A strand-borne glutamate, the last of three in a row, is the landmark of this site on a PilZ domain-containing protein from Pontibacillus. The binder is an antibody Fv, numbered sequentially along each chain. All structures and binding changes here are computational predictions, not observations.

Target: MYYKRNEPFRYTFGTPISGVIQKAESEKEPHTYEAKILDLSQHGAKIEVVHTEKWDSDTPVLIQFTLLEEEFVANGIVKWHKLLGSTHLYGLDLETSEEWRKSLINTLKQVARNNL

Starting Fv: VH: EVQLQESGPSLVKPSQTLSLTCSVTGDSHRIFTLSWIRKFPGNKLEYMGYINLLGTTYYHPSLKSRISITRDTSKNQYYLQLNSVTTEDTATYYCARGNVAYWGQGTSVTVSS VL: DIVLTQSPATLSVTPGDSVSLSCRASQSINNHLHWYQQKSHESPRLLIKYVSILHSGIPSRFSGSGSGTDFTLSINSVETEDFGMYFCQQSQQLPLTFGGGTKLEIK

Folding the sequences together gives this model.
């Protein structure tokens, strides 16, 4: 059994990249918050958010960011949460297409290759 | 597919305010970092500023006293306002997204009496 | 502001030639240099980002090189659709600035 083969490539940023996140809309206007993206993979993200809300596990979200002039948007689900003062740390599972994942991996390879 | 389209008056008189709209179609739930760039007669390009995903703005220092970039996310529209125009503001105006990777079609504006 | 100086101002070539366009920065911009093409009556389109990374959908005959203050866009075997204006642009610091352009023309 090779868990290593099935594990998504995970890139940890030296400096977190900025994006935005919001609770996926059901009946109300969602607030848009800054998301500091700490790491990314084909199927997940670890982020920091400073906000007064608390999103529990299984909260649906929408995250957006730009990386090397490529724009990314993904629906996701909160998988875990930690609170450090007013800073919320979230682990997200992302719902992504094959095309989205290929673009992300190619972009992350260029980030790593060019020390960006 | 996401499309950008600039619109507004093609002729503005000196000392008036230039107001332009950038309409985004093809994705009703995304917020963009949206930049404004203009191209003067003679092919000179000038970066004017942006409004980012959070609504924070940046303005070129030479324009800071008279420029405003705003948006209405419910309409997926972004706005440029340039006050107290002169003939030197005659240019083609573009909006762009993806850190200026993708440009609209541009709109020509002449400032003349 | 960081000034970008492009040379030559005009480059006249025959389809099939290989060409290089120069962009020089007034101070180091590391690898934060990008190239755009603008054909007559069209909007600029991004060709190359961060010196050497081809933007999505751009033909491999385009390539870029350089670092610091001296940068080159190369077109291997120019095609008729390549004629137009080429601009460099820096993103090392705000305001973003563009070069004055190089016109690539037939003949």
């Amino acid at each position: 059994m090779y868990y290593k083969r099935n594990e998504p490539f995970r890139y940890t940023f030296g400096t977190p990249i900025s994006g935005v996140i919001q609770k996926a809309e059901s009946e109300k206007e969602p607030h848009t918050y800054e998301a500091k993206i700490l790491d990314l993979s084909q199927h997940g993200a670890k982020i920091e958010v400073v906000h007064t809300e608390k999103w529990d596990s299984d909260t649906p979200v929408l995250i957006q960011f730009t990386l090397l002039e490529e724009e990314f948007v993904a629906n996701g689900i909160v998988k875990w949460h930690k609170l450090l003062g007013s800073t919320h740390l979230y682990g997200l599972d992302l719902e992504t297409s094959e095309e989205w994942r290929k673009s992300l991996i190619n972009t992350l390879k260029q980030v790593a290759r060019n020390n960006l | 597919e996401v499309q950008l389209q600039e619109s507004g008056p093609s002729l503005v008189k000196p000392s008036q305010t230039l107001s332009l709209t950038c309409s985004v179609t093809g994705d009703s739930h995304r917020i963009f970092t949206l930049s404004w760039i203009r191209k003067f007669p003679g092919n000179k390009l000038e970066y004017m500023g942006y409004i980012n995903l959070l609504g924070t703005t940046y303005y070129h220092p030479s324009l800071k006293s008279r420029i405003s970039i705003t948006r209405d996310t419910s309409k997926n529209q972004y706005y440029l306002q340039l006050n107290s125009v002169t003939t030197e503001d005659t240019a083609t105006y573009y909006c762009a997204r993806g850190n200026v990777a993708y440009w609209g079609q541009g709109t020509s504006v002449t400032v003349s009496s | 502001d960081i000034v970008l100086t492009q040379s030559p101002a005009t480059l006249s070539v025959t389809p099939g030639d290989s060409v290089s366009l120069s962009c020089r920065a007034s101070q180091s911009i590391n690898n934060h240099l990008h190239w755009y093409q603008q054909k007559s009556h069209e909007s600029p389109r991004l060709l190359i980002k961060y010196v050497s990374i081809l933007h999505s959908g751009i033909p491999s005959r385009f390539s870029g090189s350089g670092s610091g203050t001296d940068f080159t866009l190369s077109i291997n075997s120019v095609e008729t659709e390549d004629f137009g204006m080429y601009f460099c642009q820096q993103s090392q610091q705000l305001p973003l600035t563009f070069g004055g352009g190089t016109k690539l023309e037939i003949k």

That glutamate, target E71, starts out salt-bridged to VH R97, while its loop neighbors meet VL: E69 hydrogen-bonds to VL Y50, and E70 pairs with VL K49. Each trial modifies the incumbent, the best design so far, and is judged against it.

Trial 1, I to R at position 53 in VL CDR2, is predicted to be very damaging. The isoleucine rests against target Q110, whereas the arginine variant has no reliable docked position. A long, charged side chain may fit poorly against this helix.

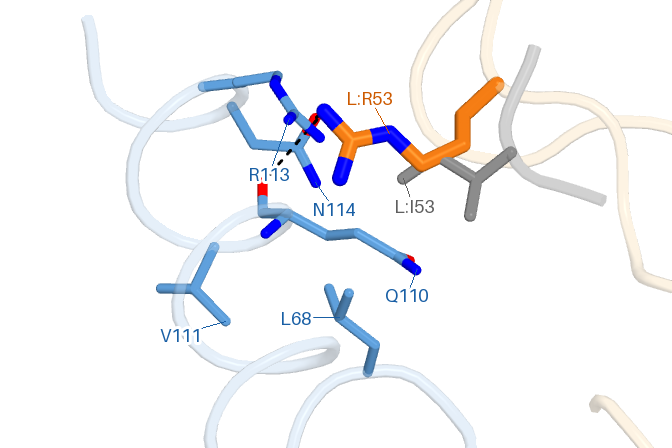
VL I to R at position 53 near target Q110 and N114, with the old side chain gray, the new one orange and the target blue. In every panel, a dashed line is a polar contact in that particular model; only those that persist from model to model count as bonds in the text.

Trial 2 combines L to T at position 54 and N to I at position 99 in VH with Y to P at position 50 in VL, for a large predicted loss. VH L54, in CDR2, covers target V20 and E34, and the other two positions meet target E69. Losing the tyrosine's hydrogen bond could matter, but no dependable complex emerges to check.

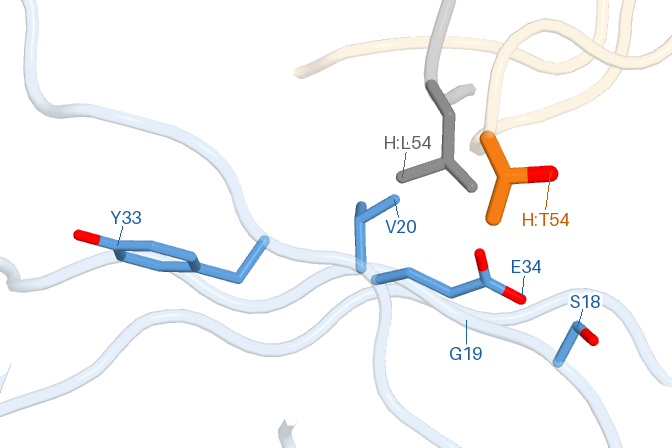
VH L to T at position 54, beside target V20 and E34.

Trial 3 makes F to A at position 32 and N to D at position 99 in VH, plus I to V at position 53 in VL, and is computed to be very unfavorable. The binding mode is unresolved. Alanine removes a CDR1 ring from target E71, and aspartate in CDR3 might repel target E69.

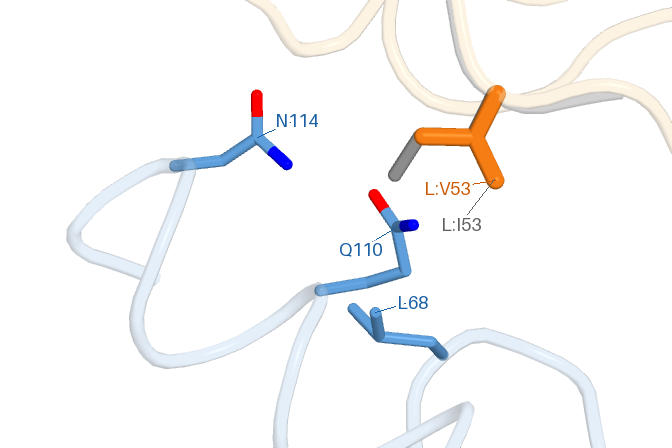
VL I to V at position 53, overlaid on the earlier pose near target L68, Q110 and N114.

Trial 4, with F to S at position 32 in VH, and S to G at position 52 and S to K at position 56 in VL, is a poorer predicted binder. The original VL serines only graze target N114 and E70, so lost ring packing on E71 is one suspect, though the variant's placement is uncertain.

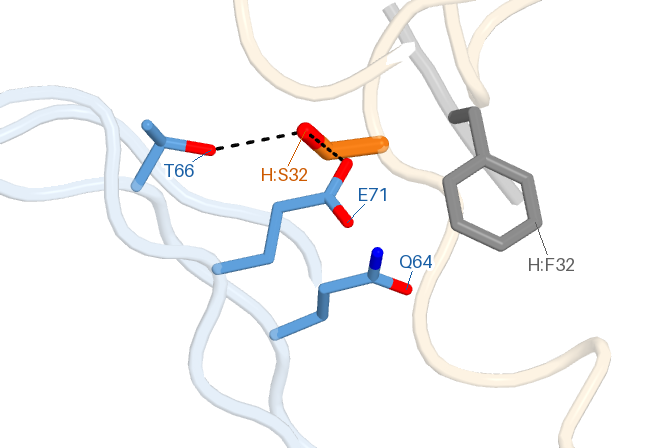
VH F to S at position 32, with target Q64, T66 and E71.

Trial 5 brings Y to E at position 102 in VH, with N to D at position 31 and H to G at position 55 in VL, and is predicted to weaken binding sharply. All three original residues make only glancing contacts. Added negative charge near target E69 to E71 could be responsible, but there is no trustworthy pose to inspect.

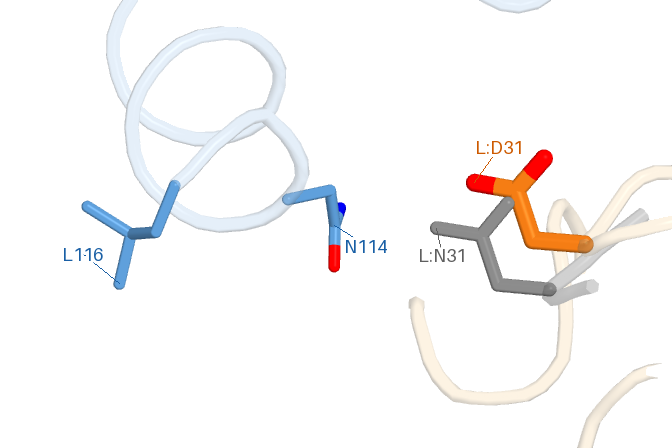
VL N to D at position 31, near target N114 and L116.

Trial 6 introduces F to G at position 32 and L to G at position 54 in VH, plus S to Y at position 52 in VL. The predicted loss is large, and docking is inconclusive. The glycines remove side chains lying against target E71 and V20, and may also loosen both loops.

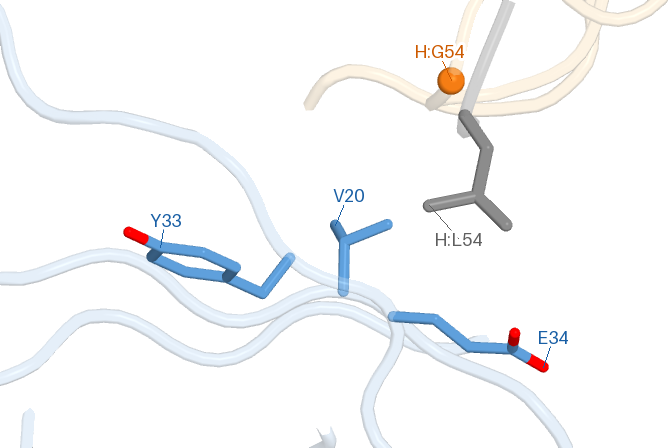
VH L to G at position 54, overlaid on the earlier pose by target V20, Y33 and E34.

Trial 7, R to S at position 30 and I to V at position 31 in VH with I to F at position 53 in VL, is a far poorer predicted binder. Serine probably cannot match the arginine's reach across target Q64 and V73, and phenylalanine may crowd Q110. Without a settled structure, both remain guesses.

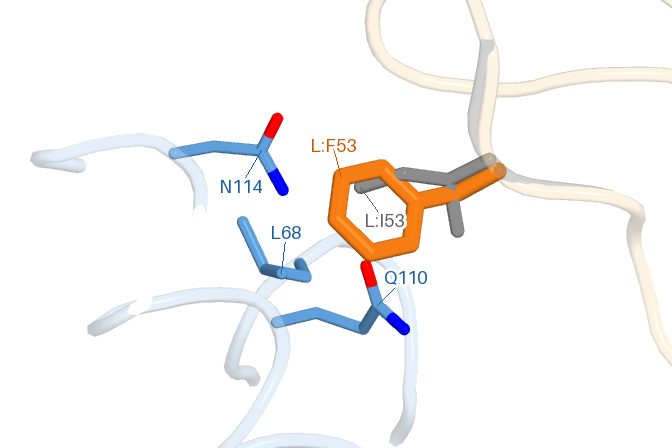
VL I to F at position 53, superposed on the earlier pose near target Q110 and N114.

Trial 8 changes R to I at position 30 and G to H at position 98 in VH, and Y to V at position 50 in VL, a set computed to be strongly unfavorable. No convincing pose results. The VH G98 backbone hydrogen-bonds to target E71, so histidine may lack room, while valine cannot supply the tyrosine's bond to E69.

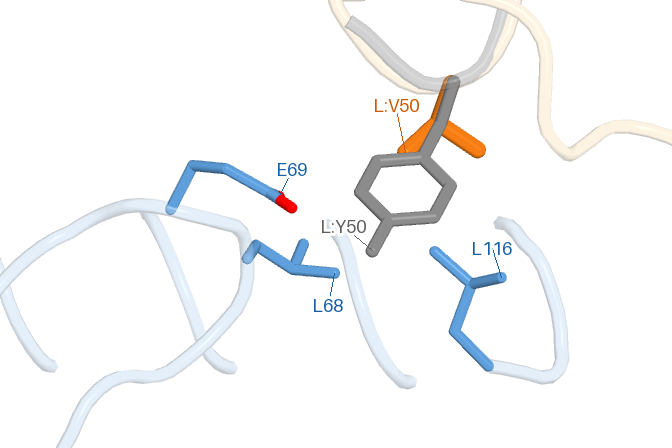
VL Y to V at position 50, overlaid on the earlier pose with target L68, E69 and L116.

Trial 9, Y to H at position 50 in VL CDR2, is predicted to weaken binding greatly. Tyrosine lies against target L68, E69 and L116 and hydrogen-bonds to E69. The histidine variant cannot be placed reliably, suggesting that a smaller, more polar ring cannot do both jobs.

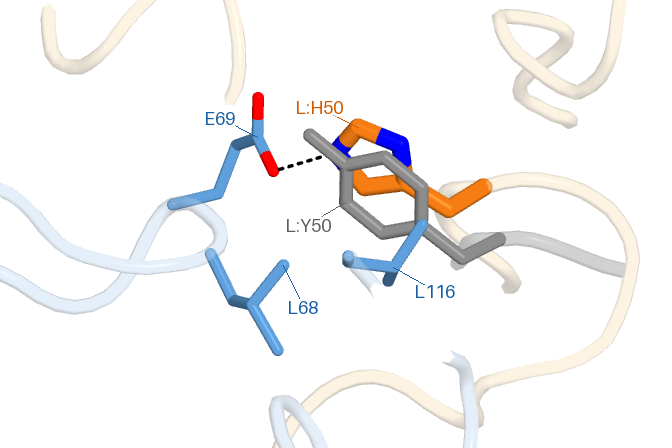
VL Y to H at position 50, among target L68, E69 and L116.

Trial 10 joins F to V at position 32 and L to V at position 54 in VH to N to S at position 30 in VL. It is predicted to be tolerated, with no real change, so the incumbent stays. VH V54 still covers target V20 and E34, VH V32 only brushes E71, and VL position 30 has no lasting contact either way. VL Y50 also loses its contacts with E69, so neither these nor the VH F32 ring seem indispensable here.

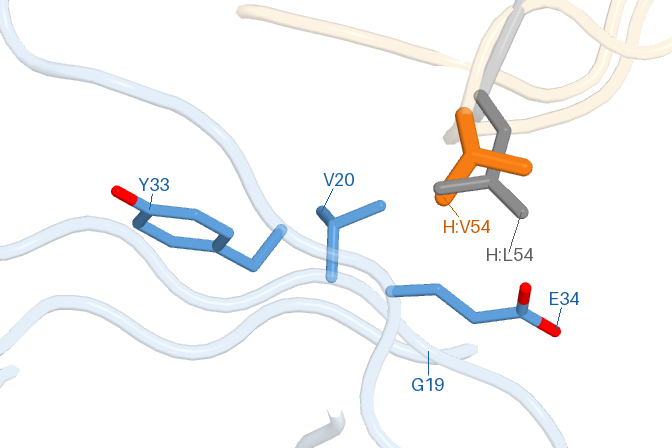
VH L to V at position 54, beside target V20 and E34.

Trial 11, G to A at position 98 in VH CDR3, is predicted to strengthen binding and becomes the incumbent. The backbone hydrogen bond to target E71 survives, and alanine adds packing against that glutamate. The methyl probably fills a small gap and may steady the loop.

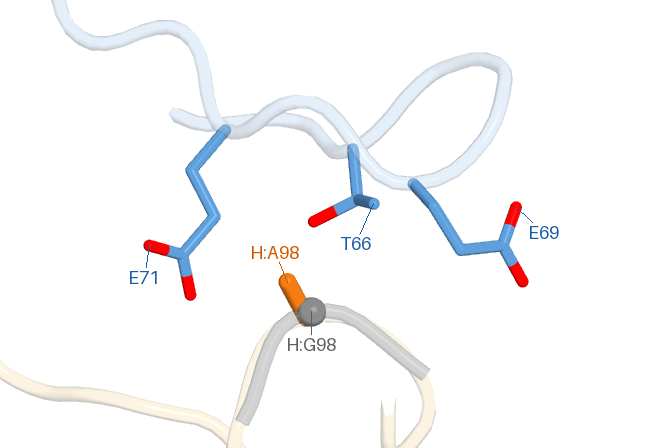
VH G to A at position 98, with target T66, E69 and E71.

Trial 12 makes I to L at position 31 and L to M at position 54 in VH, plus S to P at position 52 in VL. This is a predicted gain, and all three carry forward. VH I31 only skims target Q64 in the incumbent, whereas L31 regains a backbone hydrogen bond to it. Flexible VH M54 covers target V20, T32, Y33 and E34, as the incumbent's leucine does, and VL P52 stays marginal at N114. Elsewhere, VH A98 reaches E69 and VL S56 hydrogen-bonds to E70. The fit may have shifted subtly, but no single substitution can take the credit.

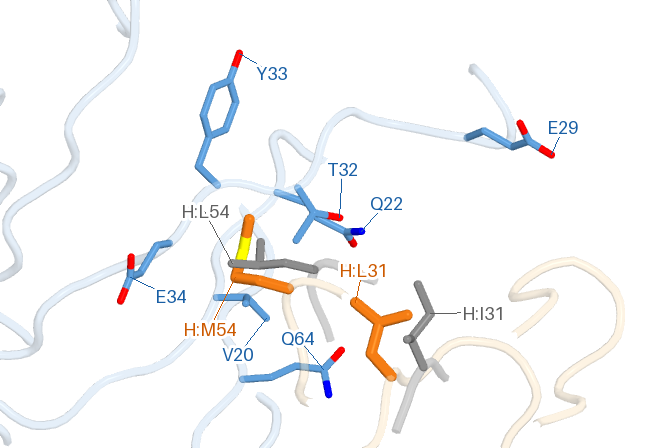
VH L to M at position 54 and I to L at position 31, with target V20, T32, Y33, E34 and Q64.

Trial 13, M to L at position 54 and N to G at position 99 in VH with I to R at position 53 in VL, is predicted to be highly damaging. The Fv docks differently: VH L54 moves to target L62 and Q64, VH G99 lets go of E69, and VL R53 leaves the helix to pair with D58. The new salt bridge apparently does not repay what is lost.

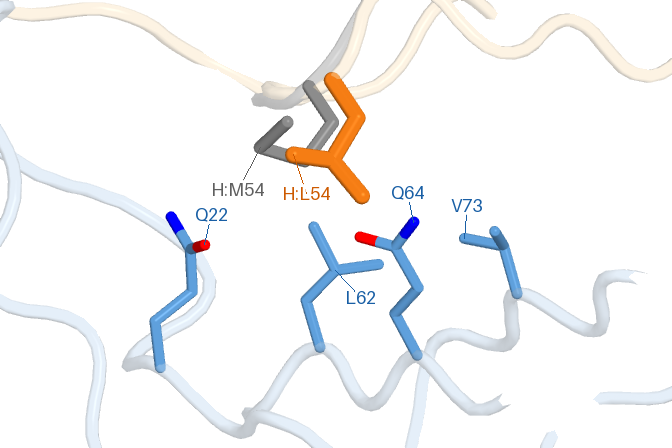
VH M to L at position 54 near target L62 and Q64, with the old binder overlaid on the new pose.

Trial 14 changes H to A at position 29, F to H at position 32 and R to K at position 97, all in VH, giving a much poorer predicted binder. VH K97 keeps the salt bridge to target E71, VH H32 hydrogen-bonds to it, VH A29 meets V73, and VL H55 bonds to E70. However, VH A98 loses its backbone bond to E71, and both it and VH A101 come away from E69. Close seating of CDR3 may matter more than extra polar contacts.

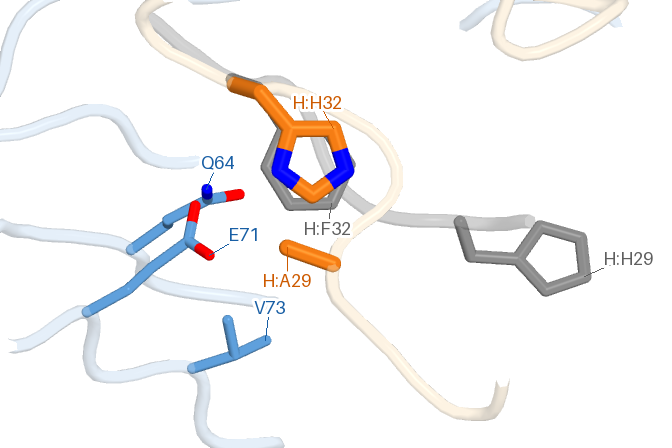
VH H to A at position 29 and F to H at position 32 near target E71 and V73, with the old binder on the new pose.

Trial 15 applies L to I at position 31, M to L at position 54 and A to G at position 98 in VH, and is computed to be very unfavorable. Both backbone hydrogen bonds persist, but VH L54 misses target T32 and Y33, VH G98 gives up packing on E69 and E71, and VL Y50 loses its bond to E69. Thinner packing is a plausible cause.

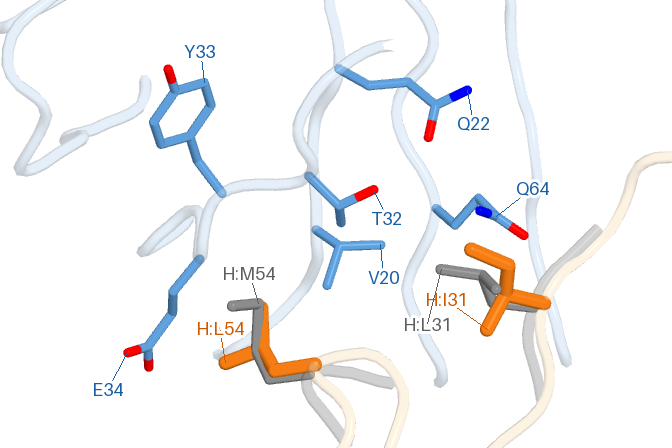
VH M to L at position 54 and L to I at position 31, with target V20, T32, Y33 and Q64.

Trial 16, I to R at position 53 in VL on the current incumbent, gives a large predicted loss. Isoleucine here nestles against target Q110 and N114, and arginine leaves the docking uncertain. As in trial 1, this spot seems to prefer a compact hydrophobic side chain.

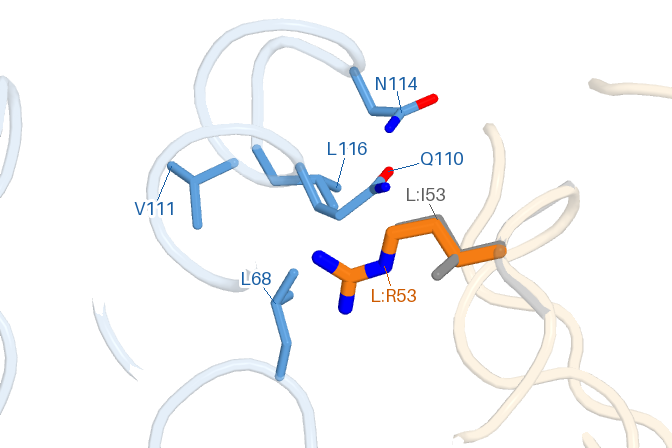
VL I to R at position 53, overlaid on the earlier pose by target Q110 and N114.

Trial 17 combines R to T at position 30 and M to R at position 54 in VH with I to L at position 53 in VL, and is predicted to weaken binding severely. The original residues cover target V73, V20 and Q110, respectively, among others. Charge beside nonpolar V20 may hurt, but the complex is too ill-defined to assign blame.

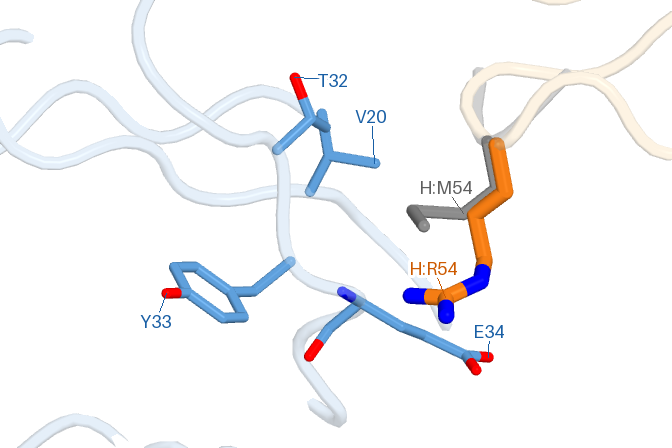
VH M to R at position 54, superposed on the earlier pose with target V20, T32, Y33 and E34.

Trial 18, L to I at position 31, M to L at position 54 and N to G at position 99 in VH, is a far poorer predicted binder. Glycine forfeits the asparagine's packing and hydrogen bond at target E69, VH L54 covers less surface, and VL loses hydrogen bonds to E69 and E70 and contact with N114. VH I31 gains target T32 and VH R30 pairs with E71, seemingly without compensating.

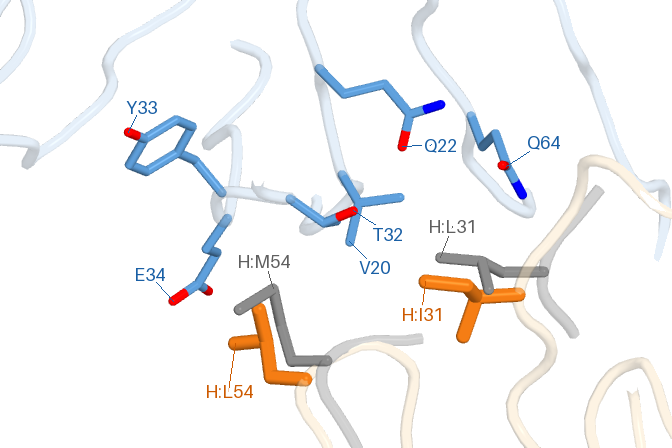
VH M to L at position 54 and L to I at position 31, near target V20, T32, E34 and Q64.

The best design overall is that of trial 12, carrying VH L31, M54 and A98 and VL P52. It is a far better predicted binder than the start, with moderate confidence in its modelled interface.

Final Fv: VH: EVQLQESGPSLVKPSQTLSLTCSVTGDSHRLFTLSWIRKFPGNKLEYMGYINLMGTTYYHPSLKSRISITRDTSKNQYYLQLNSVTTEDTATYYCARANVAYWGQGTSVTVSS VL: DIVLTQSPATLSVTPGDSVSLSCRASQSINNHLHWYQQKSHESPRLLIKYVPILHSGIPSRFSGSGSGTDFTLSINSVETEDFGMYFCQQSQQLPLTFGGGTKLEIK

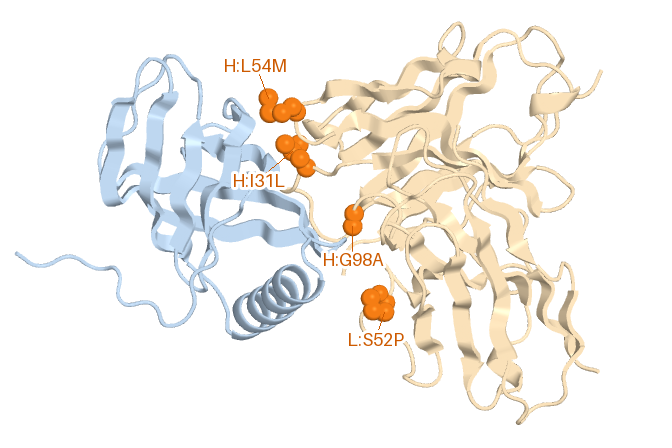
The final complex, with the target pale blue, the binder pale orange and side chains that differ from the start as orange spheres.

The predictions favor a binder that fits closely around target E69 to E71. That means positive partners at VH R97 and VL K49, hydrogen-bonding side chains at VH N99 and VL S56, tyrosine at VL position 50, and a small alanine at VH position 98, the only gain traced to one substitution. On the flanks, they favor a nonpolar side chain at VH position 54 over target V20, the long VH R30 across Q64 and V73, and VL I53 against the helix.

They most clearly disfavor arginine at VL position 53 and histidine at VL position 50. Evidence from combined substitutions also argues against adding acids near the glutamates, cutting contact residues down to glycine, or trading snug VH CDR3 packing for new polar contacts.